# Mutating a minibinder against a Nitrosomonadales antioxidant-domain protein

The target was an alkyl hydroperoxide reductase subunit C/thiol specific antioxidant domain-containing protein from Nitrosomonadales.

Target sequence, possibly a single domain: MKSGGTIIQCLFGLLLCLSSAYSSAAQIAKHFVRGSYQEIVSARVGKPFIISLWSLDCTYCHDDMVLFGKLSKKYHNLDLVLISTDTPDQMKEIARTLQKYPLKKAESWVFADSFVERLRYEVDTQWYGELPRTYFYDAQGHALALSGKLDYAQIERWIRTSKKNE

Starting sequence of the 82-residue minibinder: MSKKEYIKSLYEEVDKLYKEYLKKVDEKNEKIDPRLKFLYRQMESLVKLLEAGKEDIDDIKDFAELDYRRFKKALEEYKKSQ

The site comprised target helix residues Y60, V116, E117, R118, R120 and Y121, and loop residues D57, D113 to F115 and T125 to L131. The binder faced it mainly with its second and third helices.

Nothing was measured: all structures and effects on binding were computed. Each design was compared with its parent sequence, the best found up to that point.

## D67Y

D67Y was predicted to be very harmful. On the binder's third helix, D67 had sat near the like charge of target E117, and tyrosine lay against that glutamate instead. Removing a repulsion ordinarily helps, so the contacts did not explain the result.

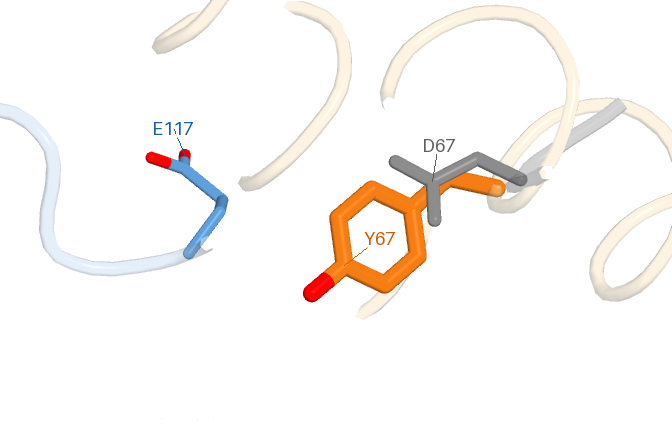
D67Y beside target E117, with the old side chain gray, the new one orange and the target blue. In every panel, a dashed line is a polar contact in that particular model; the text goes by what most predictions agree on, which may be fewer bonds.

## L46T

Predicted affinity was far lower with L46T. Binder L46, on the second helix, had rested against target F115, whereas the threonine design could not be placed reliably. A shorter, more polar side chain probably covered the aromatic ring poorly.

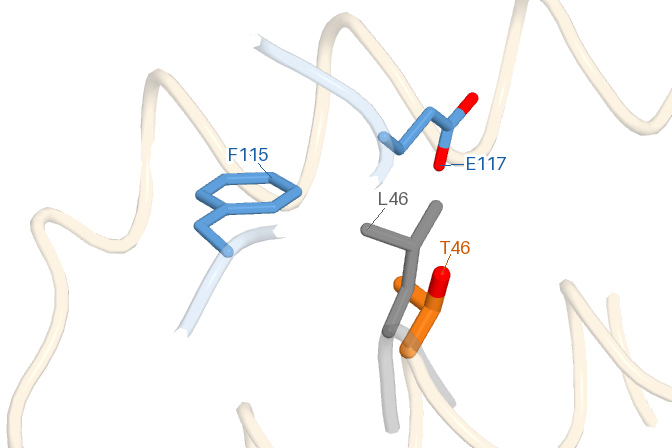
L46T with target F115 and E117.

## L46Y

The L46Y design was predicted to bind worse. Tyrosine kept leucine's contact with target F115 and reached E117, but binder F63 lost touch with that glutamate. Together with threonine, this suggested a space suited to a medium-sized, nonpolar side chain.

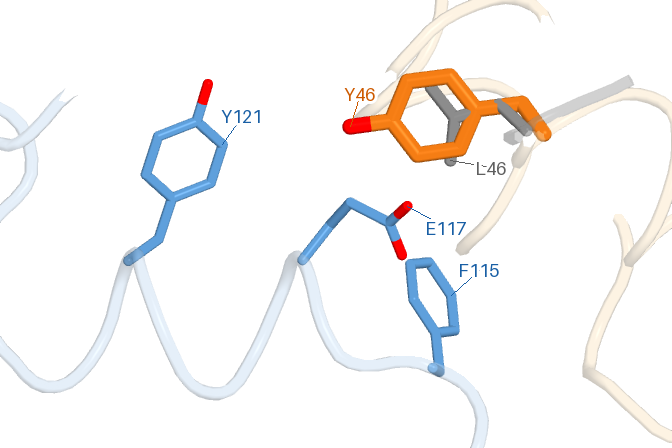
L46Y with target F115, E117 and Y121.

## Q42H

Q42H gave a much lower predicted affinity. From the binder's second helix, glutamine had touched target E117 and hydrogen-bonded to R120. Histidine yielded no trustworthy binding arrangement, perhaps because its rigid ring fitted badly beside these charged residues.

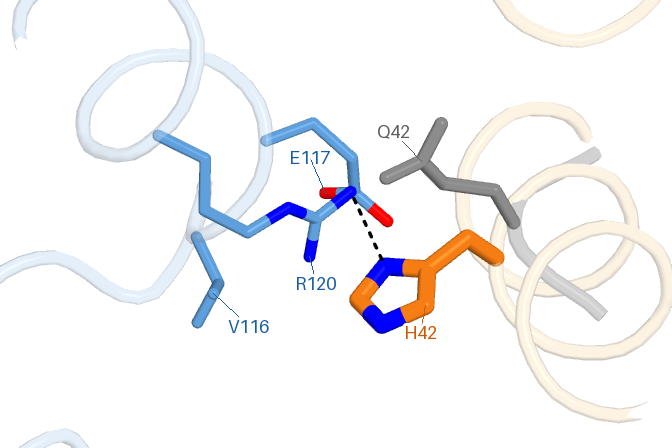
Q42H with target V116, E117 and R120.

## D59K

The charge reversal D59K was predicted to be harmful. Binder D59, on the third helix, had formed a salt bridge with target R118, while lysine only grazed R118 and F115. Losing that pairing probably outweighed a new bridge between binder E55 and target R34.

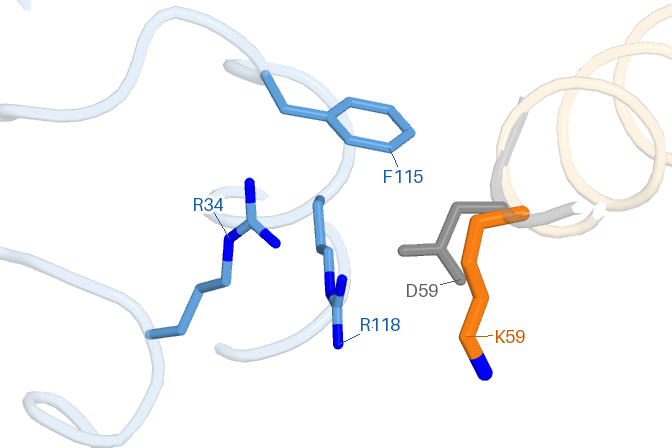
D59K with target R34, F115 and R118.

## D59V+F63Y

With D59V+F63Y, the design was predicted to bind far worse. Valine traded the salt bridge to target R118 for contact with F115, and binder E55 also lost its bridge to R118. A turn along the third helix, tyrosine kept phenylalanine's contacts with target F115, R118 and Y121, but not E117. Depriving R118 of acidic partners was a plausible cause, though neither mutation was tried alone.

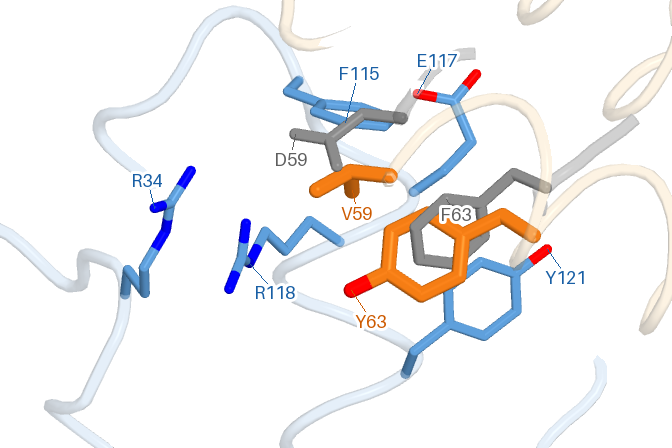
D59V+F63Y with target R34, F115, E117, R118 and Y121.

## F38A

Predicted affinity was higher with F38A, and this design became the parent sequence. On the second helix, phenylalanine had touched target R120, Y128 and G129, whereas alanine met only G129. However, binder P34 and R35 now reached target E130, and binder Q42 hydrogen-bonded to the backbone of target Y128. Removing the ring may have let the helix settle against this loop.

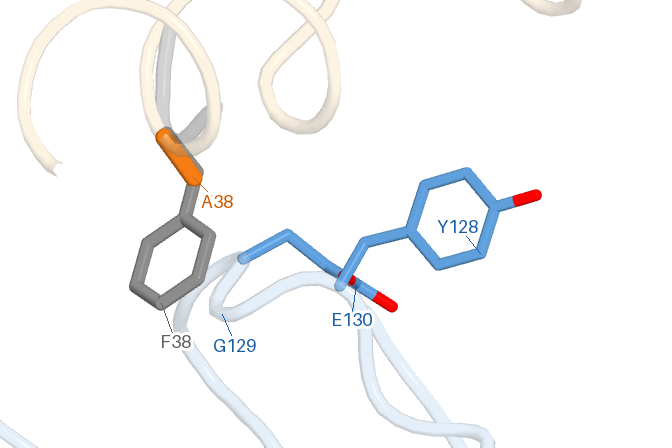
F38A with target Y128, G129 and E130, the old binder superimposed on the new pose.

## D67R

The D67R design was predicted to bind worse. Arginine turned the repulsion with target E117 into a salt bridge, but binder Q42 lost its hydrogen bonds to target E117 and R120. Since tyrosine had also fared poorly here, larger side chains may have disturbed this polar cluster.

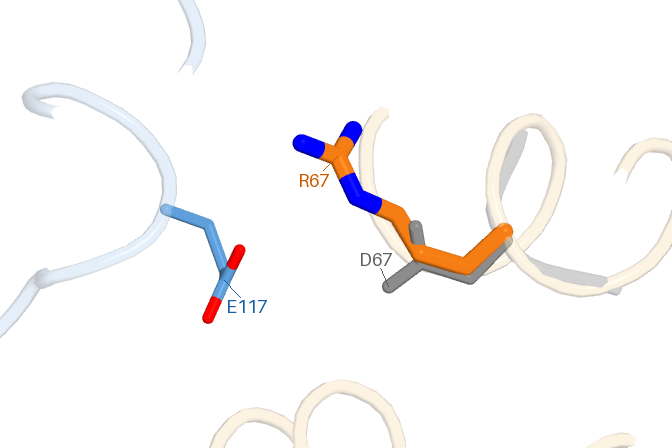
D67R with target E117.

## I60V

I60V was predicted to be harmless but brought no clear gain, so the parent sequence stayed. Both side chains touched target F115 from the third helix, suggesting that isoleucine's extra carbon mattered little.

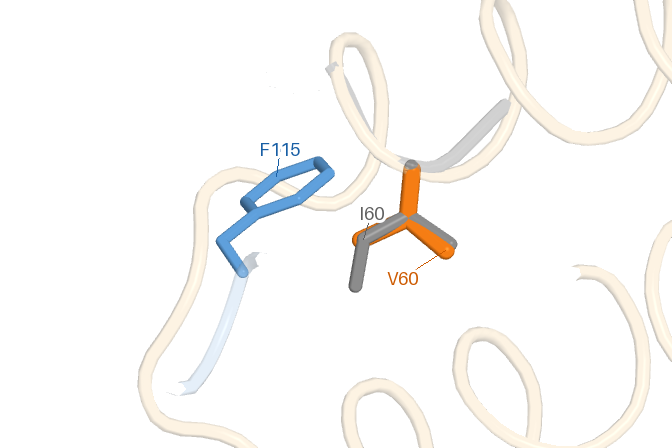
I60V with target F115.

## S45N

S45N was predicted to be helpful and joined F38A in the parent sequence. On the second helix, serine had only brushed target S114, whereas asparagine hydrogen-bonded to its backbone. The longer amide probably supplied the reach that serine lacked. Binder K31 also gained contact with target Y60.

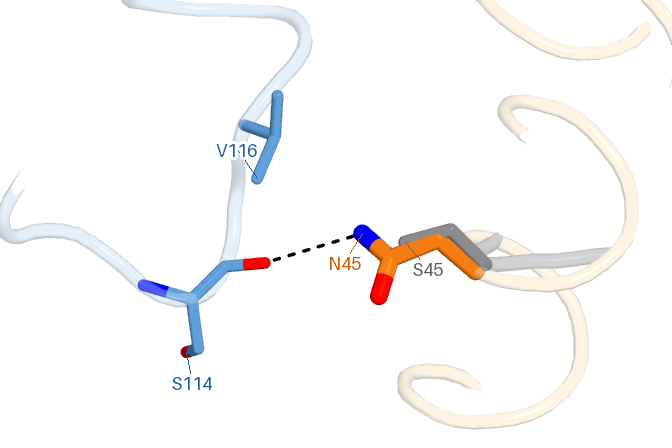
S45N with target S114 and V116.

## R41S+L49R

R41S+L49R left predicted affinity far lower. On the second helix, binder R41 had formed a salt bridge with target D57, but serine found no lasting partner. Binder L49 had lain against target S114 and F115, while arginine paired with E117 instead. Uncovering F115 may have been costly, although the effects of the two mutations could not be separated.

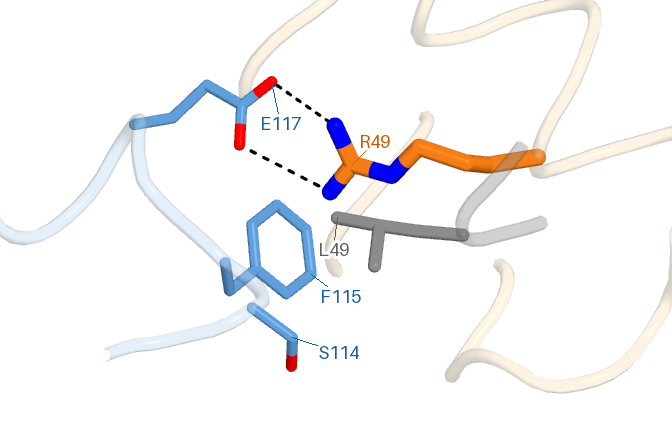
L49R with target S114, F115 and E117.

## A38H+Q42E

The pair A38H+Q42E was predicted to be very harmful. Histidine kept alanine's contact with target G129, hydrogen-bonded to its backbone and touched E130. Glutamate formed a salt bridge with target R120, but gave up glutamine's hydrogen bonds to E117 and the Y128 backbone and put a negative charge beside E117. That repulsion, renewed bulk at binder position 38, or both could have been responsible.

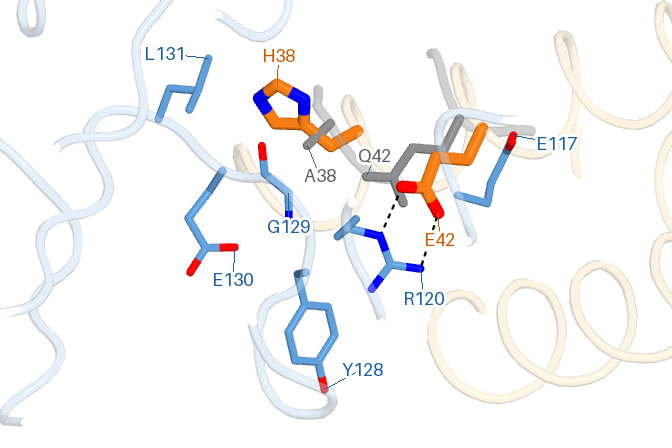
A38H+Q42E with target E117, R120 and Y128 to L131.

## A38Y+Q42E

The A38Y+Q42E design was predicted to bind much worse. Tyrosine extended beyond target G129 to E130 and L131, while binder P34 and R35 lost contact with E130. Glutamate again paired with target R120 close to the like charge of E117. As both Q42E designs also carried a ring at binder position 38, charge and bulk remained entangled.

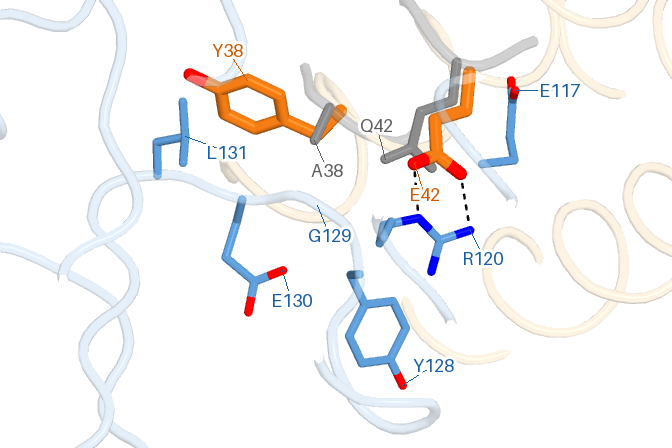
A38Y+Q42E with target E117, R120 and Y128 to L131.

## F63V

F63V lowered predicted affinity. Phenylalanine had spanned target F115, E117, R118 and Y121, while valine reached only F115 and E117. The broad ring was probably needed to cover this stretch of target helix.

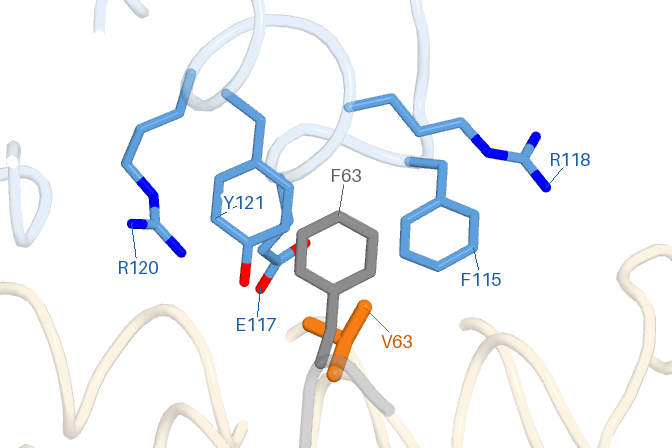
F63V with target F115, E117, R118, R120 and Y121.

## K37Y+Q42S

With K37Y+Q42S, the design was predicted to bind better, and both mutations were kept. On the second helix, lysine had made no lasting target contact, and tyrosine only skimmed target D57. Serine still touched and hydrogen-bonded to target E117 but gave up glutamine's bonds to R120 and Y128. Binder N45 gained a hydrogen bond to E117, binder D67 no longer lay near that acid, and binder R41 lost its bridge to D57. Serine may have eased the fit around E117, but neither mutation could be credited alone.

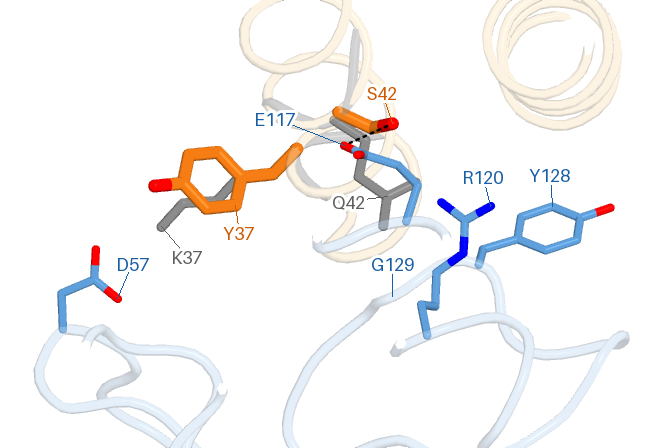
K37Y+Q42S with target D57, E117, R120, Y128 and G129.

## K37Y+F38A+Q42S+S45N

The best design overall carried K37Y+F38A+Q42S+S45N. Its interface was modelled with confidence, and its predicted affinity was far higher than that of the starting design.

Final sequence: MSKKEYIKSLYEEVDKLYKEYLKKVDEKNEKIDPRLYALYRSMENLVKLLEAGKEDIDDIKDFAELDYRRFKKALEEYKKSQ

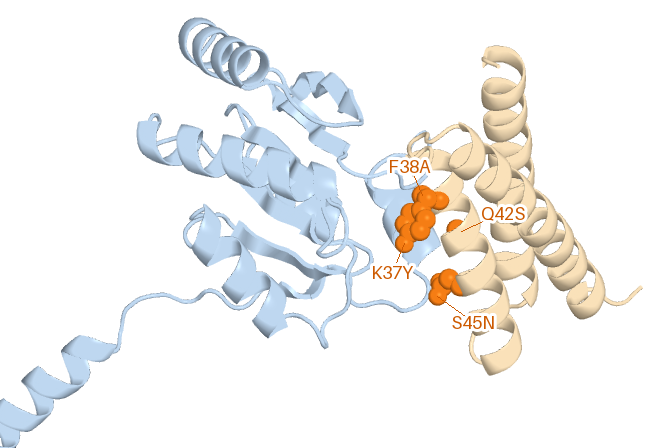
The final complex, with the target pale blue, the binder pale orange and the mutated side chains as orange spheres.

## What the predictions favored

The predictions favored a nonpolar cradle around target F115: leucines at binder positions 46 and 49, isoleucine or valine at 60, and phenylalanine at 63, which also reached target R118 and Y121. Acidic binder residues suited the edges. In the final model, E55 paired with target R118 and D67 with target R120, while aspartate outperformed lysine at 59.

Near target E117 and S114, neutral hydrogen-bonding side chains were favored: asparagine at binder position 45 and serine at 42, the latter tried only with K37Y. Against the target loop from Y128 to E130, alanine was preferred at binder position 38, with neighboring P34, R35 and L39 sharing the contact.

The predictions argued against threonine or tyrosine at binder position 46, valine at 63, histidine at 42, a bulky ring at 38, and tyrosine or arginine at 67. Glutamate at 42 and arginine at 49 were also suspect, though seen only in paired mutations. A new salt bridge was a poor guide on its own, since several designs gained one and were still predicted to bind worse.